The target was a DUF1320 domain-containing protein from Flavobacteriaceae.

Target sequence: MAINFQFITKDDLETRVFEQFIDESEQEDIEATEAIEKQAIALVKSKLRKRFDVGIIFSDAPYEGRDLIIWAITGIVTYRLVRRNAARKVPSDFVKEYDEVKEWLNAVRDGKENPELPLPEEVEQKLVNWGNSTNQDLYNY

Starting nanobody, numbered sequentially along the chain: QVQLQESGGGLVQPGGSLRLSCAASGSIASIESIGWYRQPPGKQREWVATISNYGSIYYADSVKGRFAISRDNAKNTVYLQMNDLKPEDTAVYYCNAWADYPSSWGQGTQVTVSS

Predicted structure:
């Protein structure tokens, strides 16, 4: 069974780890590997949602900063995959890259980094949930 | 789980119009955006347009100015208005949602643009 990633691809991971290592993870625990990506996406969303349109960021729409998001997600995912399969110790390169991603995410959250990511168009859209609002209310604004 | 159902496809002549519907049900409160995709005969599925819950709308270059995406929150439905249709728009059209839980692809709706 192949891993069904939500956002990244297997090729995105292969820029950071050997393909053999990814294949071993697929054989041992596909569900855990998919959960690792889901948790990485949730973490990145939590750092970005105040400033940026996370609905576009994690869609298939093209935008300028998409490679930064792929970099962030793969940095988290590769670290956790290596950690889960390592007998003792994660190699320092993976730890350093994970720390760089976390530092960057915090800097973006705090306004110290200003990546070119999609901005929200309407601040009220999240308050109007699916199913409970009439479309007439939105049209009358 | 979020369930999506496409409808509104059909046979139309070049230059014609169709409106596709994507009706959402299930755990819809978790949806952050909905996208339209299409799979032309013998080709891979390609992205067409996305609307986010934050109001942003993006289109593929091949459909800009001809297609318009919109949302009706009361009906939990996203629409794709397709105008000035061309033979290269012939495809099975799908919608898909970005949400906290993986969405699945629906059956799609066939759009055929032929003389």
């Amino acid at each position: 069974m192949a891993i069904n990633f939500q956002f990244i691809t297997k090729d995105d991971l292969e820029t950071r780890v050997f393909e053999q290592f990814i294949d071993e993870s697929e054989q041992e625990d596909i569900e855990a590997t998919e959960a690792i990506e889901k948790q990485a996406i949730a973490l990145v969303k939590s750092k970005l949602r105040k400033r940026f349109d996370v609905g576009i960021i994690f869609s298939d729409a093209p935008y300028e900063g998409r490679d930064l998001i792929i970099w962030a997600i793969t940095g988290i995912v590769t670290y956790r995959l290596v950690r889960r399969n390592a007998a003792r110790k994660v190699p320092s390169d993976f730890v350093k890259e994970y720390d760089e991603v976390k530092e960057w995410l915090n800097a973006v959250r705090d306004g110290k980094e200003n990546p070119e990511l999609p901005l929200p168009e309407e601040v009220e859209q999240k308050l109007v949930n699916w199913g409970n609002s009439t479309n007439q209310d939105l049209y009358n604004y | 789980q979020v369930q999506l159902q496409e409808s509104g496809g059909g046979l139309v002549q070049p230059g014609g119009s169709l409106r596709l519907s994507c009706a959402a049900s299930g755990s819809i409160a978790s949806i952050e955006s909905i996208g339209w995709y299409r799979q032309p005969p013998g080709k891979q599925r390609e992205w067409v347009a996305t609307i986010s819950n934050y109001g942003s709308i993006y289109y593929a270059d091949s459909v800009k100015g001809r297609f318009a995406i919109s949302r009706d929150n009361a009906k939990n439905t996203v629409y794709l208005q397709m105008n000035d249709l061309k033979p290269e728009d012939t495809a099975v059209y799908y919608c898909n949602a970005w949400a906290d839980y993986p969405s699945s692809w629906g059956q799609g709706t066939q759009v055929t643009v032929s003389s």

All structures and changes in binding described here were predictions, not measurements.

Trial 1 introduced S33R, S56Y, Y58E and P102I into the nanobody, for a large predicted loss. In the starting design, S33 in CDR1 hydrogen-bonded to the backbone of target G55, while in CDR2 S56 bonded to target D53 and Y58 lay against target I56 and A61. Bulkier replacements for the serines may have crowded this patch, but the variant could not be placed reliably. The starting design remained the incumbent.

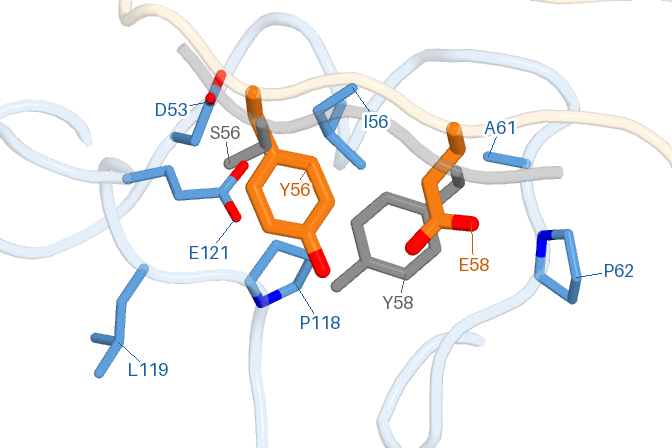
S56Y and Y58E near target D53, I56 and A61, with old side chains in gray, new ones in orange and target residues in blue. In every panel, a dashed line is a polar contact in that particular model; the discussion ignores those that don't recur across predictions.

Trial 2 combined I31F, S33A, T50A and S56K and came out far behind in the prediction, with no dependable binding geometry. It removed the hydroxyls of binder S33 and S56 and enlarged I31, which had rested on target W130. Lost hydrogen bonds were a plausible cause, though no mutation was isolated.

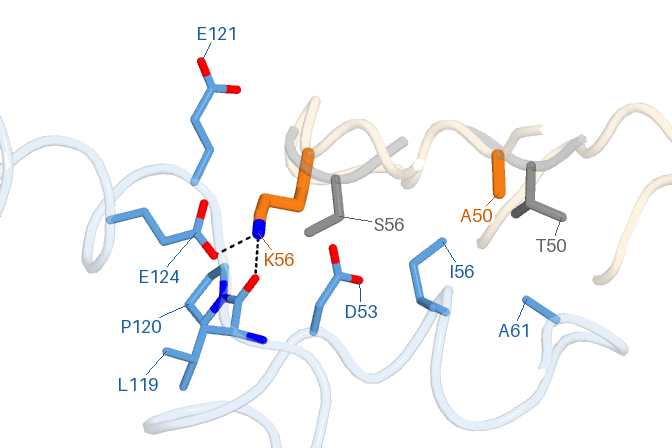
S56K and T50A, with target D53, I56, A61 and L119.

In trial 3, S33T, S56N, D100G and P102Q reduced predicted binding. Binder N56 kept the serine's bonds to target D53 and the L119 backbone. However, the nanobody shifted, T33 lacked the hydrogen bond to target G55, and G100 in CDR3 gave up a salt bridge to target K45 and a backbone bond to K38. Those losses seemed the likelier explanation.

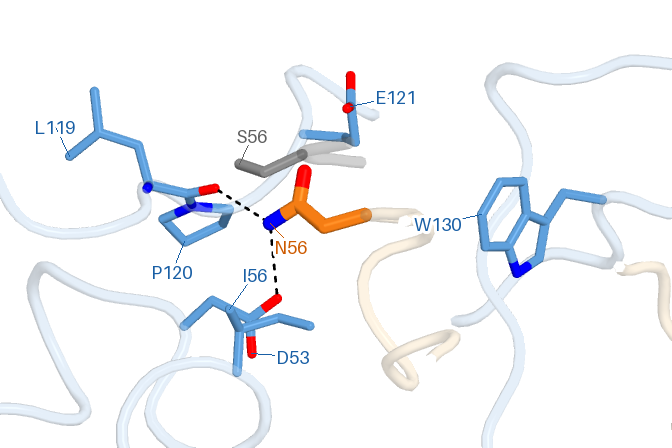
S56N beside target D53, I56 and L119.

Trial 4, N53R with W98D, left predicted binding essentially unchanged, and neither mutation was kept. Position 98 in CDR3 exchanged aromatic packing against target Q6 and F58 for a salt bridge with K45. In CDR2, N53 had only grazed target W130, and arginine found no stable partner.

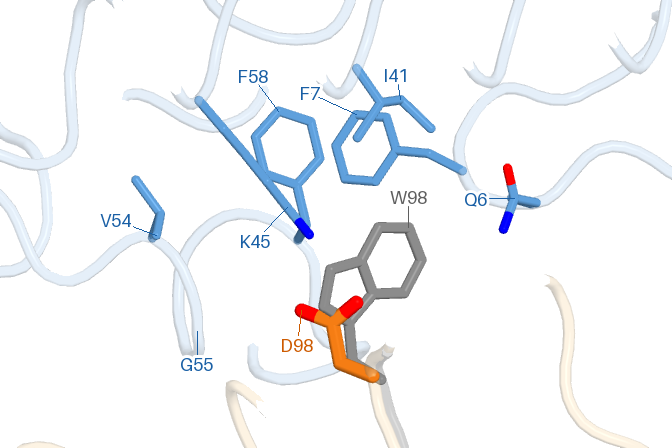
W98D among target Q6, K45 and F58.

Trial 5 made I28M, S52R, S56V and W98Y, which were predicted to be severely damaging. Binder S52 and S56 had both hydrogen-bonded to target D53. Valine has no side-chain donor, and arginine may have been too long for the space beside target G55 and I56, but the modelled complex was too uncertain to confirm either idea.

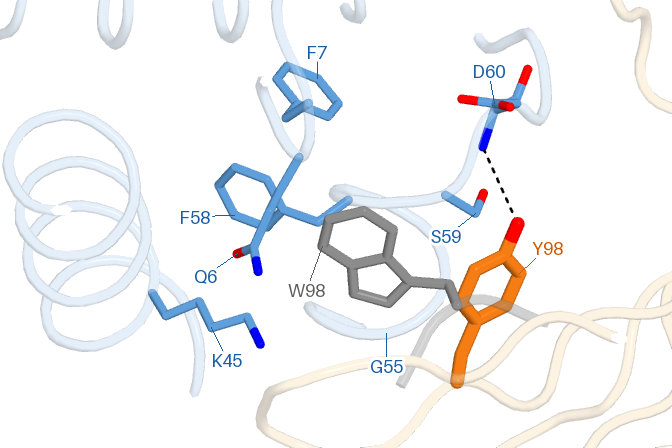
W98Y, with target Q6, K45 and F58.

Trial 6 paired A29L with W98D and produced a predicted gain, making it the new incumbent. Binder D98 took over the salt bridge to target K45 from D100 and bonded through its backbone to target Q6. Nearby, binder Y101 gained a hydrogen bond to target D60, and P102 met target F5. L29 in CDR1 brushed target W130, where alanine had made no steady contact. Since trial 4 also carried W98D, the difference presumably came from adding L29, retaining N53, or both.

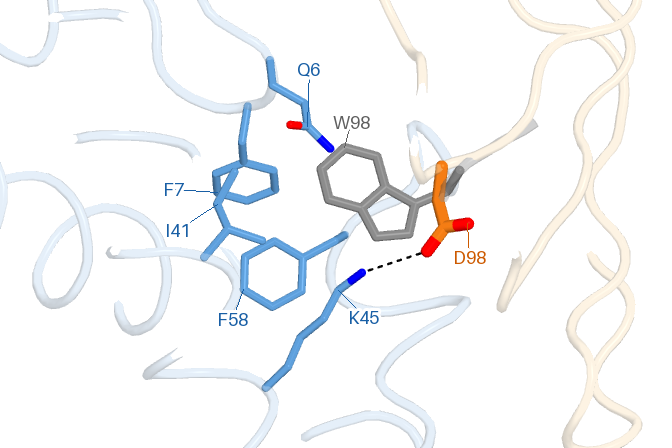
W98D near target Q6, I41, K45 and F58.

Trial 7, E32Y plus P102T, was predicted to impair binding greatly and gave no trustworthy placement. In the incumbent, E32 in CDR1 formed salt bridges with target K45 and R49, and P102 leaned on target F5 and Q6. Removing the acid from that basic pair was probably costly, although the proline's loss may have contributed.

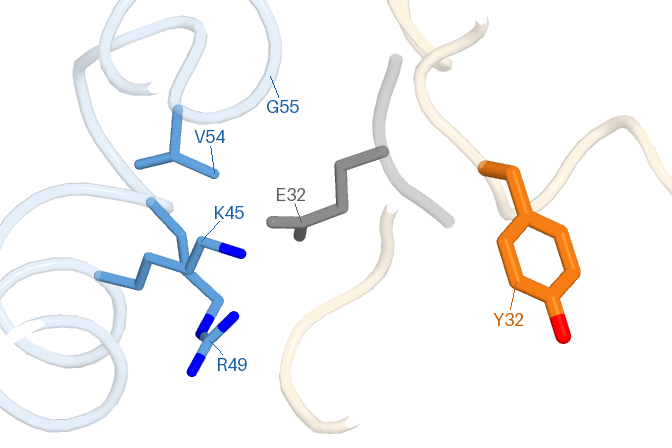
E32Y, with target K45, R49 and V54.

Trial 8 brought T50P, N53L, Y58F and Y101R, and predicted binding was sharply reduced. Binder N53 and Y101 had hydrogen-bonded to target W130 and D60, respectively, and proline at 50 could have distorted the strand entering CDR2. Without a credible model of the complex, these effects could not be separated.

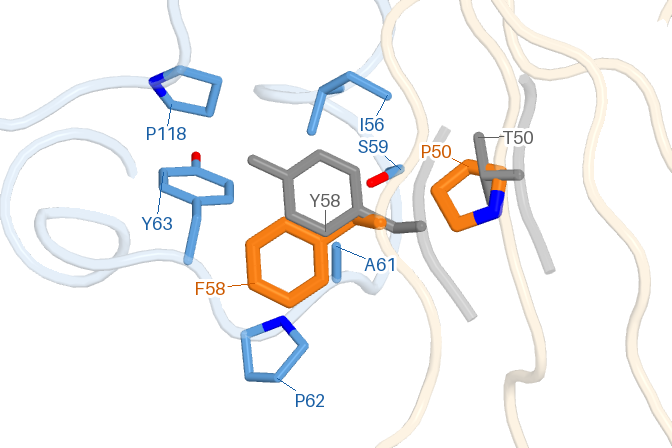
Y58F and T50P near target I56, S59 and A61.

With Y54H and S56K, trial 9 came out behind in the prediction. Binder H54 still touched target D53 and P120 but lost the tyrosine's contact with V54 and backbone bond to E121. Binder K56 stayed against target I56 without bonding to D53, and the nanobody moved. A positive charge apparently could not stand in for a short, well-placed hydrogen-bond donor.

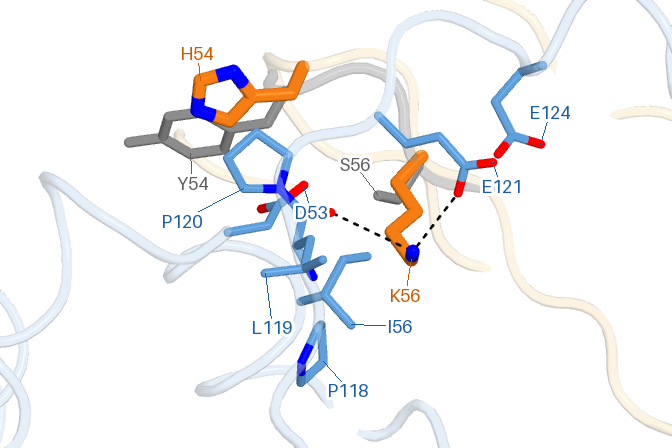
Y54H and S56K near target D53, I56 and P120, with the old binder overlaid on the new pose.

Trial 10 made E32D and S56N, which were predicted to improve binding and joined A29L and W98D in the incumbent. The shorter D32 preserved the salt bridges to target K45 and R49 and added contact with V54. Binder N56 held target D53 while also bonding to the L119 backbone, as an amide's donor and acceptor groups allow, and binder Y54 gained a bond to target R49. Together these seemed to outweigh the loss of binder R71's contact with target W130 and D98's bond to target Q6.

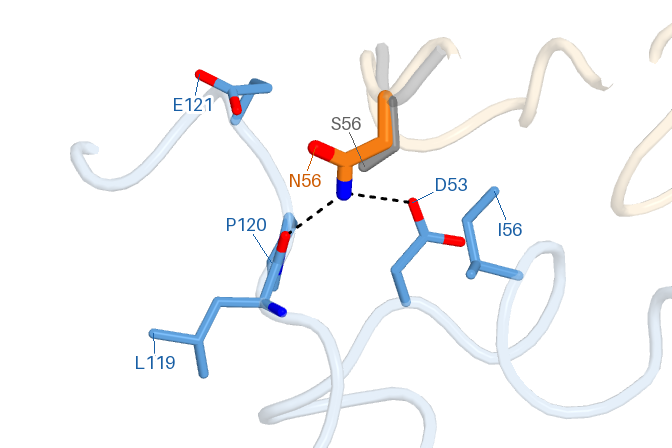
S56N, with target D53, I56, L119 and P120.

Trial 11, T50K with S52H, gave a large predicted loss and no reliable docking. Both original residues sat against target I56, and S52 also bonded to target D53. Larger side chains probably did not fit where the two proteins approached so closely.

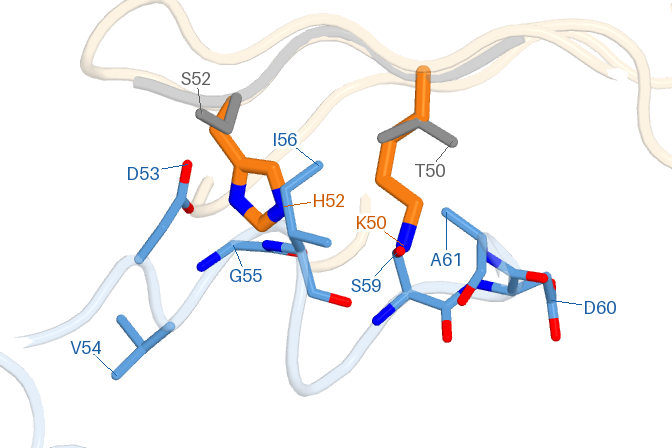
S52H and T50K near target D53, G55 and I56, with the variant overlaid on the earlier design's pose.

In trial 12, S30D and S103Q were predicted to be tolerated, with no clear gain, so the incumbent stood. Binder position 30 had no lasting target contact before or after. Q103 bonded to target Q6, but through its backbone rather than its new side chain.

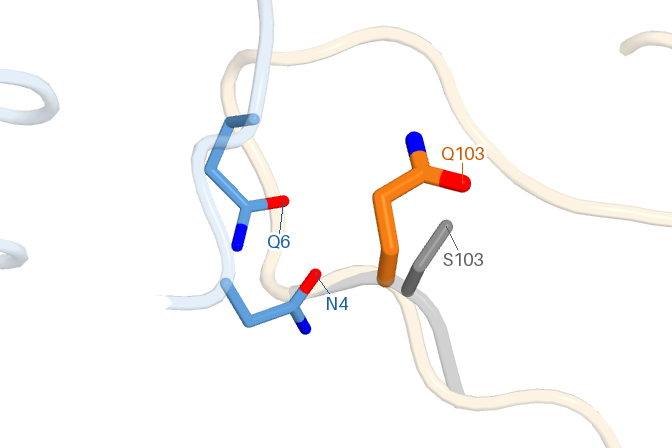
S103Q beside target N4 and Q6.

Trial 13 combined S33T and Y54R and was predicted to impair binding. Binder R54 gained a salt bridge to target E122 but lost the tyrosine's packing against R49 and V54. As in trial 3, T33 made no hydrogen bond to target G55. The nanobody also shifted, and its D98 lost the bridge to target K45, so the new charge pair apparently did not cover the cost.

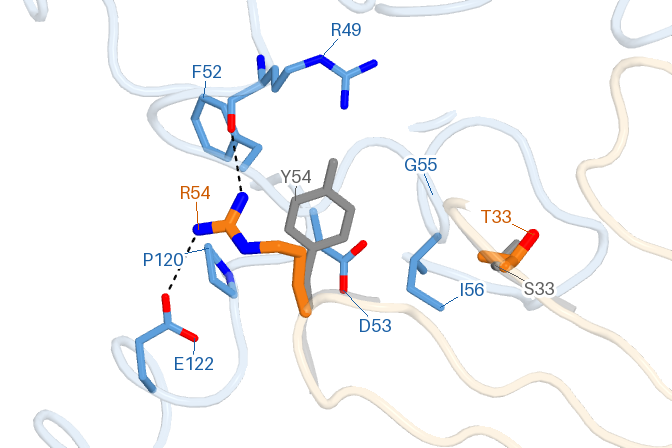
Y54R and S33T, with target R49, G55, P120 and E122.

S52N and A99W put trial 14 far behind in the prediction. Binder A99 had nestled against target Q6, F7 and F58, with a backbone bond to F58. Tryptophan may have overfilled that site, or asparagine at 52 may have upset the bond to target D53; the variant's placement was too doubtful to tell.

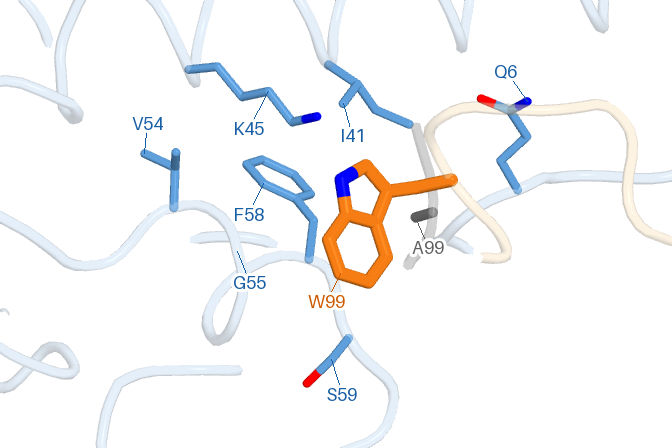
A99W among target Q6, I41, K45 and F58.

After D98E and Y101N in trial 15, predicted binding was about the same, and the incumbent was retained. Binder E98 traded the bridge to target K45 for contact with S59 and a bond to the D60 backbone, close to that residue's own negative charge. Position 101 only skimmed target Q6 either way. The contacts did not make clear why this trade cost so little.

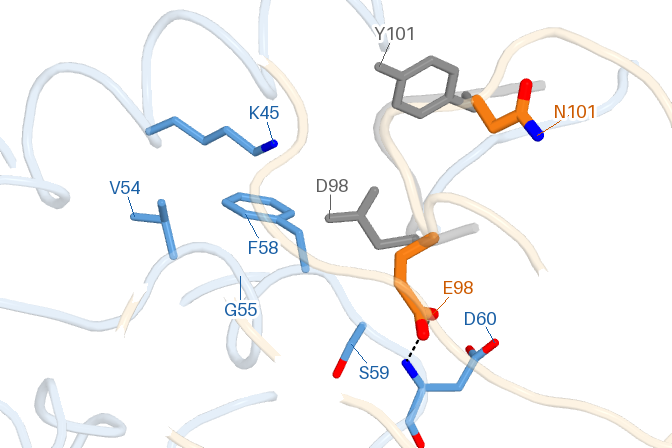
D98E and Y101N, with target K45, S59 and D60.

Trial 16 introduced N53V, Y58R, A99E and P102G, came out ahead in the prediction and became the incumbent. Binder R58 kept the tyrosine's contacts with target I56 and A61 and added a salt bridge to E122, a role suited to a long chain with a charged tip. Binder E99 left the alanine's contacts for a backbone bond to target K45, while V53 and G102 made little or no contact. In the shifted complex, binder T50, N56 and D98 gained contacts with target S59, E122 and Q6, respectively, and Y54 lost those with target R49, V54 and E121. No single mutation could be credited.

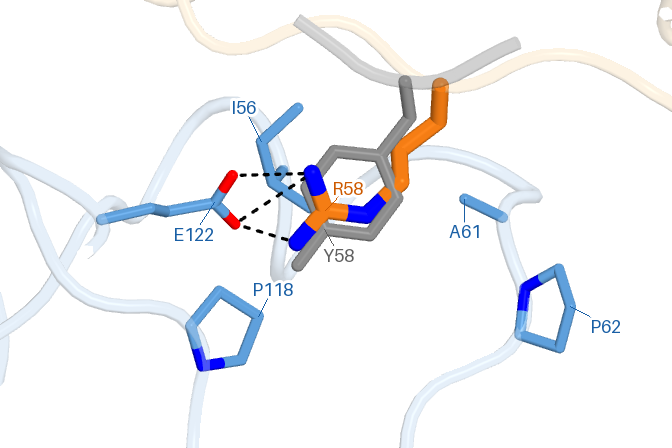
Y58R near target I56, A61 and E122.

This design was the best overall and was predicted to bind far better than the start. It carried A29L, E32D, N53V, S56N, Y58R, W98D, A99E and P102G.

Final sequence: QVQLQESGGGLVQPGGSLRLSCAASGSILSIDSIGWYRQPPGKQREWVATISVYGNIRYADSVKGRFAISRDNAKNTVYLQMNDLKPEDTAVYYCNADEDYGSSWGQGTQVTVSS

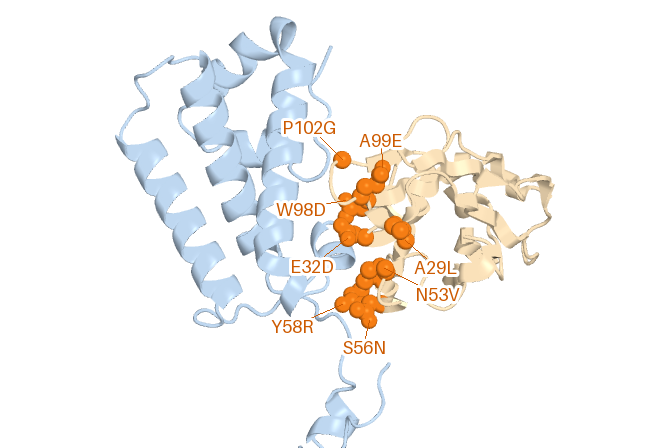
The whole final complex, with the target in pale blue, the binder in pale orange and side chains that differ from the start as orange spheres.

The predictions favored a binder with complementary charges around a close-fitting polar core. Aspartate at 32 met target K45 and R49, aspartate at 98 also met K45, and arginine at 58 covered target I56 and A61 while reaching E122. In the core, the preferred designs had serine at 33 for the backbone of target G55, serine at 52 and asparagine at 56 for target D53, and tyrosine at 54 against target D53 and P120. Framework Y37 and W47, never varied, supplied aromatic contacts to target D60 through P62. Although always tested alongside other mutations, the changes the predictions disfavored were enlarging binder 33 or 52, replacing T50 or Y54, removing the acid at 32, and putting tyrosine, lysine or valine at 56.